# A minibinder on the strands of a PqqD family protein

An isoleucine lay on a strand of the target, a PqqD family protein from a Gammaproteobacteria bacterium, among other nonpolar side chains and a rim of glutamines and aspartates. An 80-residue minibinder faced this site with its second and third helices. Every structure and outcome we will see was computed from a model of the interface, and none was measured.

Target sequence: MYPKQRDGITIQAVGDEMVVLDQDNDQIHQLNATASLILSHCDGEQSELMIADELVRQFDIDQGAAISDVQNAIVQLRELALVH

Starting binder: SREEMLESAKETLQKEFFEEVGEEPGLTEEEIEKKLRKFLIEKVKEGPKEEGLSEEEFIDLIIAAYVAMAERIKELFAQQ

Here is the predicted structure of the unmutated complex.
């Protein structure tokens, strides 16, 4: 299932990072640039591979590294309940 | 002005928080960051104290306050 942001969060961009307020779970998160880009593409319509392609374009990194970064980030974002 | 009111509210949050942590010696940067998040979450649960703030404006204020206060914490420990 393609990752999708949970409806109960508020996101504010701060430079290339994001601050996320999760009122349902009483949490504030600050995400680094990589996690922020990944979260911004979690719309339920993009695969992890598609998101990895975006990392390759934006950060000029190896595709294998981008796939690993996306997989790891999605695991963490799901553990934080920021994505489905 | 509305802009001045929002800035004043942000400054009030900062003053209240940093006065509280200043009374607790020996806190690490991580411990202060954790307290900051708890402090602001409690403010979110209380809601806006001032009449006339929309929920969206209040939440934007809280997030803006978090950004400024988190940066200040980093600066305080970078000087050590």
């Amino acid at each position: 299932m393609y990752p999708k942001q949970r409806d109960g969060i508020t996101i504010q961009a701060v430079g290339d990072e994001m601050v996320v307020l999760d009122q349902d779970n009483d949490q504030i998160h600050q995400l680094n640039a990589t996690a922020s880009l990944i979260l911004s593409h979690c719309d339920g319509e993009q695969s992890e591979l598609m998101i990895a392609d975006e990392l390759v374009r934006q950060f000029d990194i190896d595709q294998g590294a981008a796939i690993s970064d996306v997989q790891n980030a999605i695991v963490q974002l799901r553990e934080l309940a920021l994505v489905h | 002005s509305r802009e001045e009111m929002l800035e004043s509210a942000k400054e009030t949050l900062q003053k209240e928080f940093f006065e509280e942590v200043g009374e607790e010696p020996g806190l690490t940067e991580e411990e202060i960051e954790k307290k900051l998040r708890k402090f602001l979450i409690e403010k979110v649960k209380e809601g806006p104290k001032e009449e006339g703030l929309s929920e969206e404006e209040f939440i934007d204020l809280i997030i803006a306050a978090y950004v400024a206060m988190a940066e200040r914490i980093k600066e305080l420990f970078a000087q050590q």

Residues named below belong to the target if numbered 30 or lower, and otherwise to the binder. Each variant was made from the working design, meaning the best so far, and compared with it.

## The edge near Asp26

We began with K45R and E55R together. The binder's Lys45 packed against the target's Asp26 and formed a salt bridge with it, while Glu55 grazed Gln23. The variant came out as the weaker predicted binder. Arg45 kept the bridge, but Val44 left Gln23 and Ile59 left Thr10, so preserving the charge pair was apparently not enough.

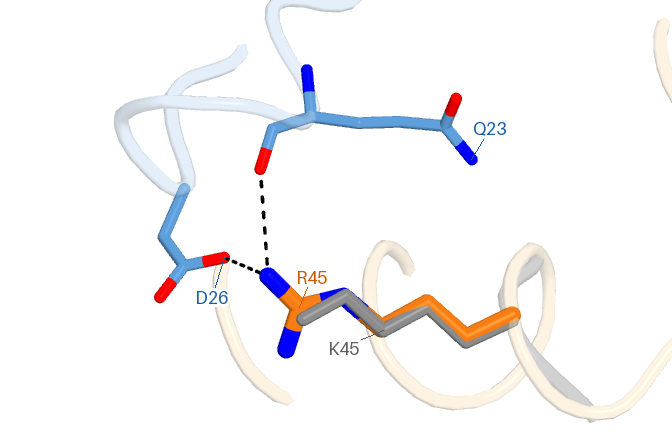
K45R near the target's Gln23 and Asp26, with the old binder laid onto the new pose (old side chain gray, new one orange, target residues blue). The close-ups each come from a single predicted structure, whose polar contacts are dashed; some don't hold up in repeat predictions, and the text doesn't count them.

Next, K45S replaced the same lysine and P48A changed a loop proline with no steady target contact. Set against the working design, this variant was predicted to bind more weakly. Neither new residue engaged the target. The lost salt bridge was a plausible cause, though the proline may also have mattered.

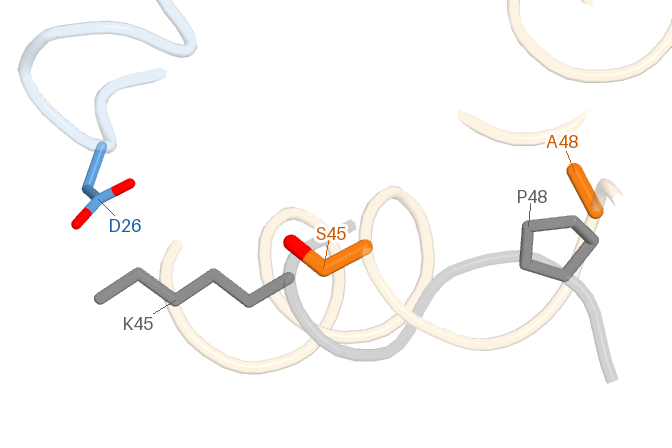
K45S and P48A, with the target's Asp26.

## The third helix across the strands

I63V shortened a binder side chain that rested on Thr10, Gln12, Val19 and Leu21. The result was a stronger binder in the model, and it became the working design. Val63 touched only Gln12 and Val19, and some packing elsewhere was lost, but Arg37 now hydrogen-bonded to Gln27 and packed on Ile28. Removing a methyl group perhaps let both helices settle more comfortably.

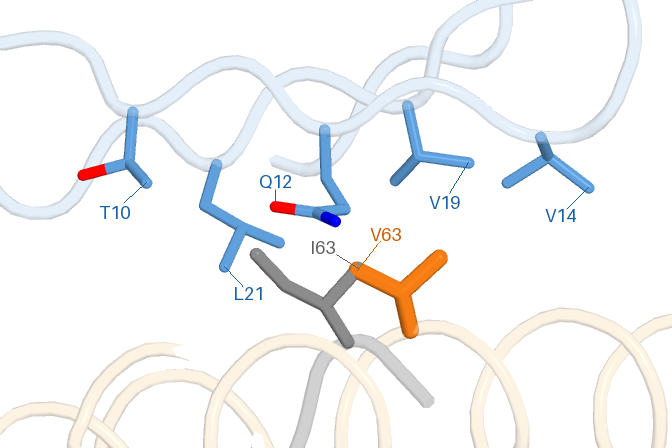
I63V, with the target's Thr10, Gln12, Val14, Val19 and Leu21.

D60N altered an aspartate that hydrogen-bonded to the target's Gln12. It boosted predicted binding and was carried forward. Asn60 made the same bond, so the contacts did not explain the gain. Shedding a negative charge may have helped against an acidic target.

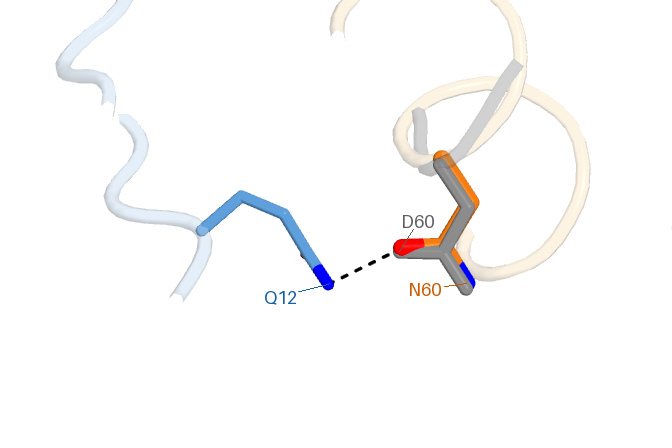
D60N beside the target's Gln12.

I59Q put an amide where isoleucine packed on the target's Leu21. The binder was now expected to bind far less readily. Gln59 still touched Leu21 and added hydrogen bonds to Thr10 and Gln23, while Arg37 lost its hold on Gln27 and Ile28. Burying an amide means stripping away its water, and the new bonds probably did not repay that cost.

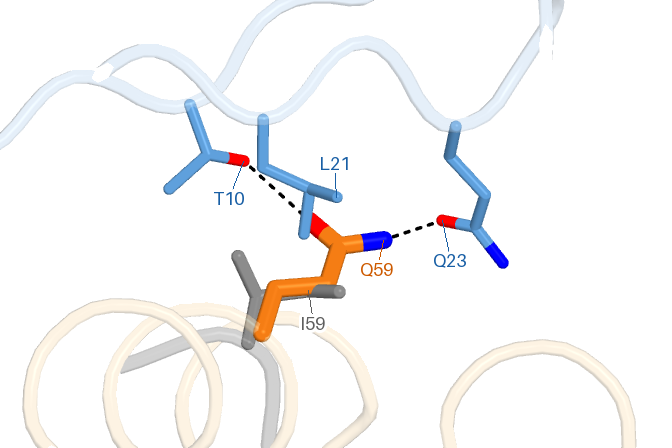
I59Q with the target's Thr10, Leu21 and Gln23, the old binder laid onto the new pose.

Y66L exchanged the ring lying on the target's Ile28 for a branched chain. This variant was by far the weaker predicted binder. The model could not place it reliably on the target, suggesting that being nonpolar was not sufficient here.

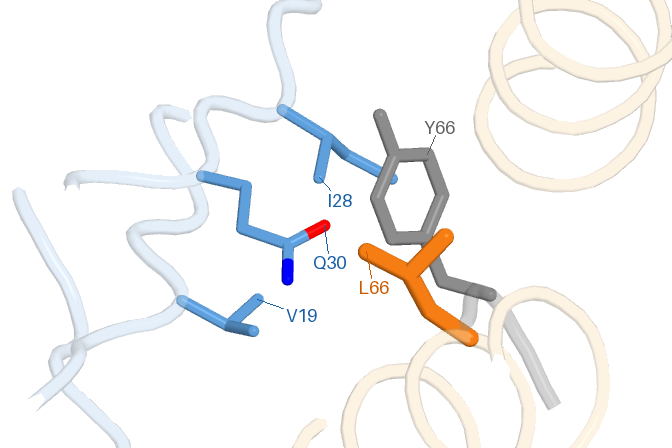
Y66L, with the target's Val19, Ile28 and Gln30.

I62F enlarged a residue that only brushed the target's Leu21. Against the working design, predicted binding was much weaker. No dependable arrangement emerged. The ring may have crowded the interface or the binder's own helices.

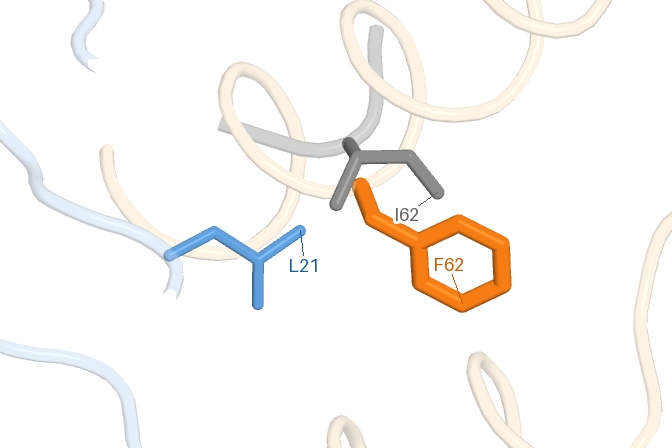
I62F near the target's Leu21.

## Around Ile28 and the neighbouring valines

R37Y and Y66I came together. Arg37 had hydrogen-bonded to Gln27, and both old residues had packed on Ile28. The pair made a much weaker binder in the model, whose position on the target was uncertain. Losing the ring at 66 again may have been enough, but the mutations could not be separated.

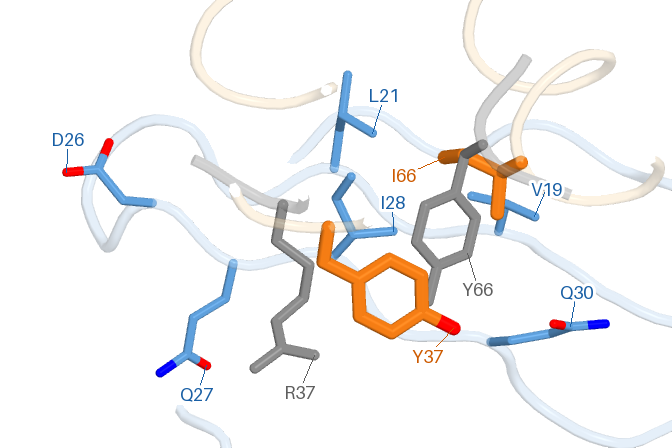
R37Y and Y66I, with the target's Val19, Leu21, Asp26, Gln27, Ile28 and Gln30.

V63I restored the original isoleucine where valine now touched Gln12, Val19 and Leu21. It reduced predicted binding. Ile63 had the same partners, but Arg37 lost its bond to Gln27, and Ile41 came away from Leu21 and Gln23. The extra bulk seemed to disturb the neighbouring helix.

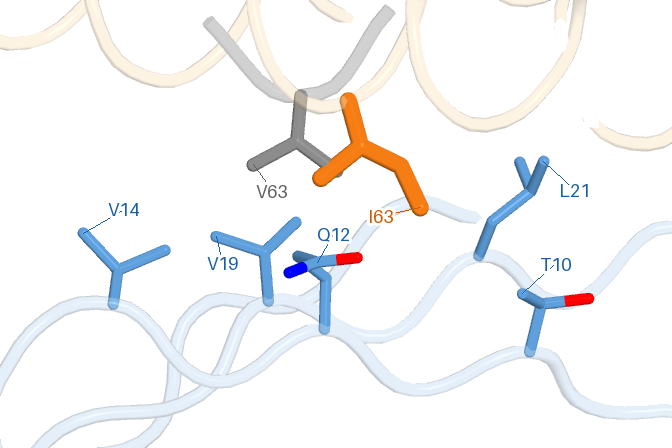
V63I, with the target's Thr10, Gln12, Val14, Val19 and Leu21.

R37H changed the arginine on Gln27 and Ile28, and V67L lengthened a valine that just reached Val19. With these, the binder was predicted to bind more readily, and both entered the working design. His37 packed on Gln27 and Ile28 and hydrogen-bonded to the Ile28 backbone, while Leu67 reached Val14. Either a bond to the relatively fixed backbone or the added nonpolar contact could have helped.

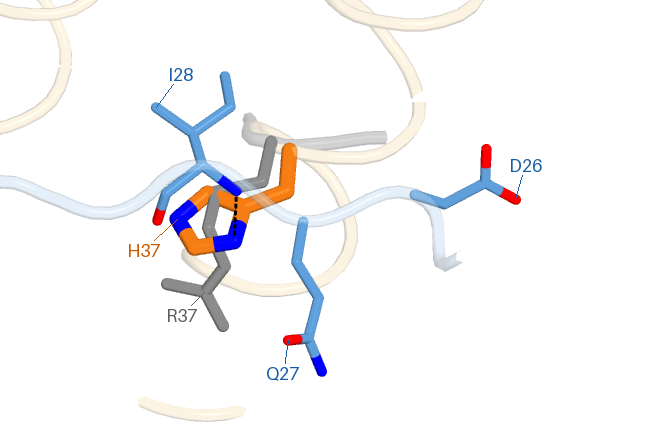
R37H, with the target's Asp26, Gln27 and Ile28.

H37Y and L67N then replaced that histidine and the leucine on Val14. The variant was far weaker as a predicted binder, and could not be placed with confidence. Tyrosine may have been too long for the backbone bond, and asparagine too polar for Val14, but neither was tested alone.

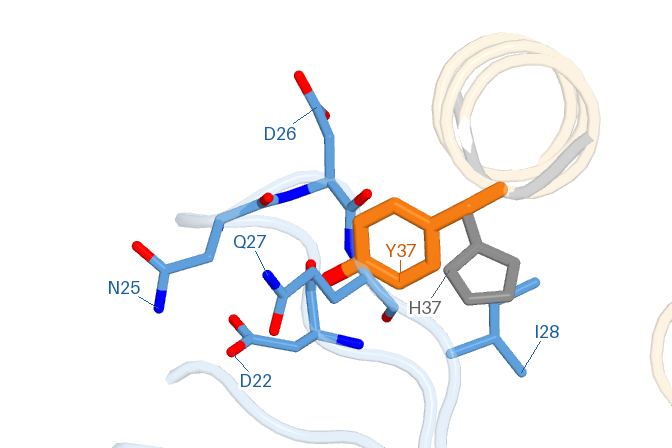
H37Y with the target's Asp22, Asn25, Asp26, Gln27 and Ile28, the variant laid onto the earlier design's pose.

Y66Q put an amide in place of the ring on Ile28. Compared with the working design, it was expected to bind more weakly. Gln66 still touched Ile28, but His37 lost its backbone bond. A flexible chain probably gave less support than a ring, though why it fared less badly than leucine was unclear.

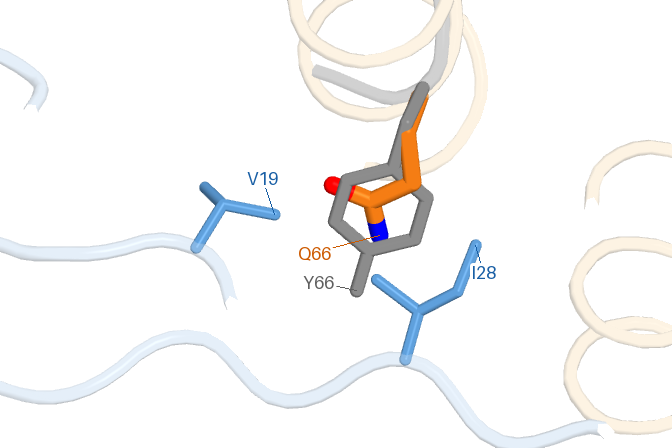
Y66Q, with the target's Val19 and Ile28.

## The middle of the site

I62W brought a larger ring to the position that grazed Leu21. It made a much weaker predicted binder. Trp62 found no steady target contact, His37 lost both Gln27 and its backbone bond, and Val44 left Gln23. As with phenylalanine, the bulk probably upset the packing around it.

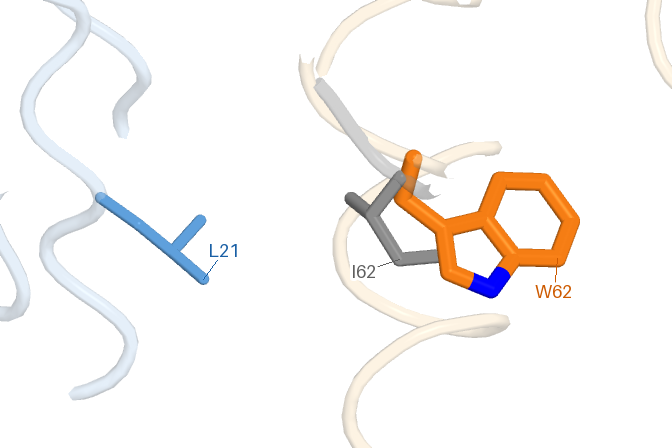
I62W near the target's Leu21.

V63A trimmed the valine lying on Gln12 and Val19. This reduced modelled binding. Ala63 kept both partners, but Asn60 lost its hydrogen bond to Gln12, and Lys45 lost one to the Gln23 backbone. With isoleucine apparently too large and alanine too small, valine seemed to set the best spacing.

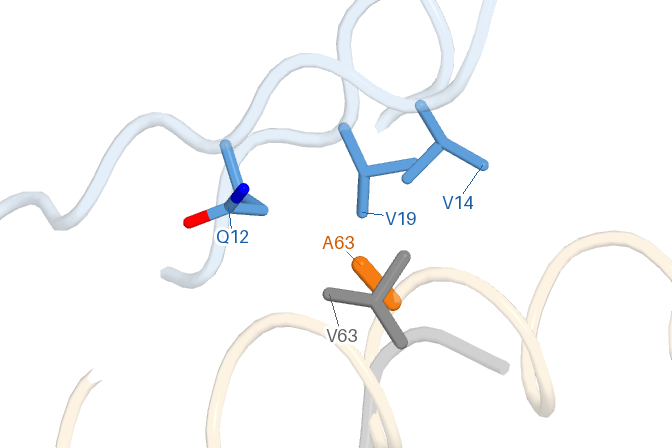
V63A, with the target's Gln12, Val14 and Val19.

L40R introduced a charge where leucine packed on Ile28. The binder was now predicted to bind far less readily, and no trustworthy complex was found. A long, charged side chain was probably a poor match for this nonpolar spot.

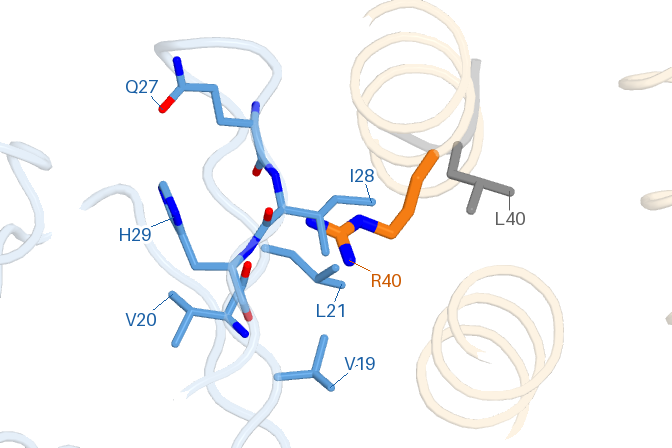
L40R with the target's Val19, Val20, Leu21, Gln27, Ile28 and His29, the variant laid onto the earlier design's pose.

Y66F removed only the hydroxyl from the ring on Ile28. The variant was neither stronger nor weaker in predicted binding, so tyrosine stayed. Phe66 packed on Val19 and Gln30 as well as Ile28. Taken with the other substitutions here, this suggested that the ring mattered and the hydroxyl did not.

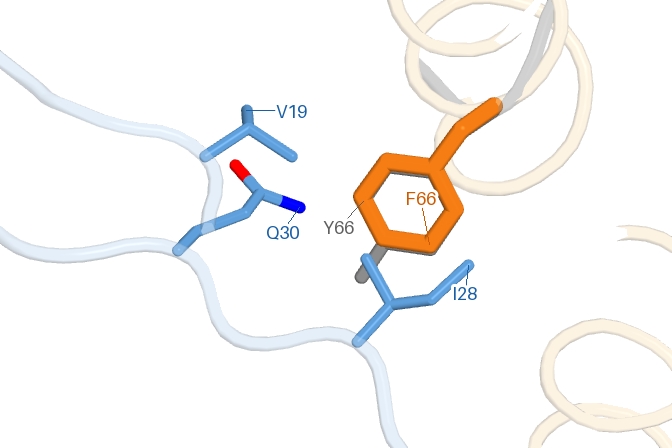
Y66F, with the target's Val19, Ile28 and Gln30.

## The second helix and its neighbours

K45E reversed the charge of the lysine that bridged to Asp26 and bonded to the Gln23 backbone, while I62A shrank the residue grazing Leu21. Against the working design, the pair was a far weaker predicted binder. Glu45 sat close to the like-charged Asp26, Ala62 had no steady target contact, and Ile59 left Leu21. Repulsion was a likely contributor, though poorer packing around Ala62 may have added to it.

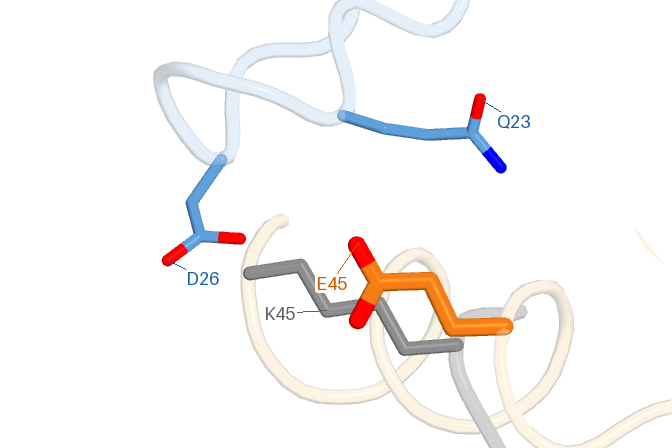
K45E, with the target's Gln23 and Asp26.

I41S replaced an isoleucine that spanned Leu21, Gln23, Asp26 and Ile28. It made a much weaker binder in the model. Ser41 touched only Asp26, hydrogen-bonding to it, and His37 lost its backbone bond. The polar contact apparently could not make up for the missing nonpolar cover.

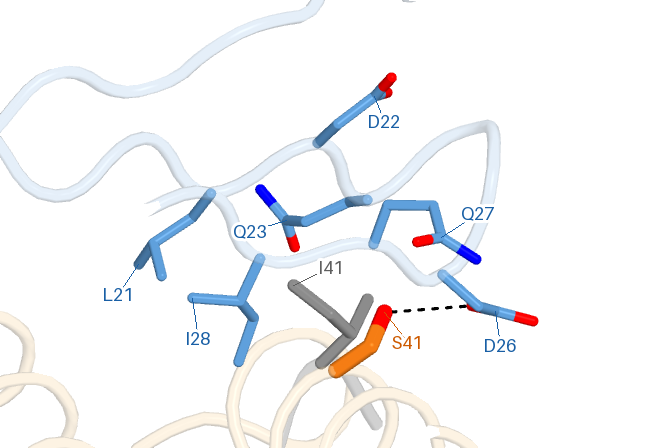
I41S, with the target's Leu21, Asp22, Gln23, Asp26, Gln27 and Ile28.

L40F and L67F put rings in place of the leucines on Ile28 and Val14, respectively. Together they sharply reduced predicted binding, leaving the binder's placement uncertain. Either ring, or both, may have been too bulky.

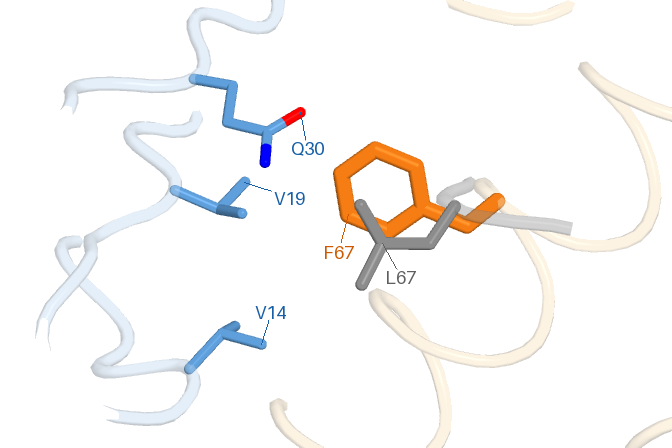
L67F, with the target's Val14, Val19 and Gln30.

## The interface as a whole

The best design carried R37H, D60N, I63V and V67L. Its predicted binding was far stronger than that of the starting binder, and its interface was modelled with confidence.

Final binder: SREEMLESAKETLQKEFFEEVGEEPGLTEEEIEKKLHKFLIEKVKEGPKEEGLSEEEFINLIVAAYLAMAERIKELFAQQ

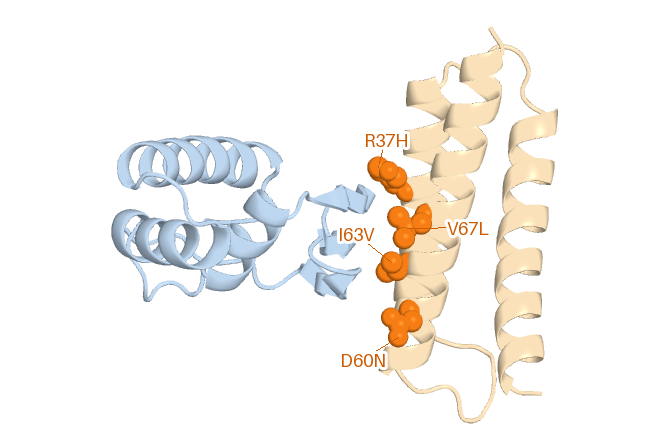
The final complex, with the target pale blue, the binder pale orange and the side chains that differ from the start as orange spheres.

The predictions favored closely fitted nonpolar cover over the target's Val19, Leu21 and Ile28. On the binder, that meant leucine at 40, isoleucine at 41 and 59, valine at 63, and tyrosine or phenylalanine at 66. Around this core, they favored a neutral amide at 60 for Gln12 and lysine at 45 for Asp26. Histidine at 37 for the Ile28 backbone and leucine at 67 for Val14 were favored as a pair.

The changes to avoid, by these predictions, were polar or charged residues in the core, even ones that added hydrogen bonds, along with large rings at 62 and loss of the ring at 66. An acid facing Asp26 and tyrosine at 37 were also suspect, though each was seen only alongside another mutation.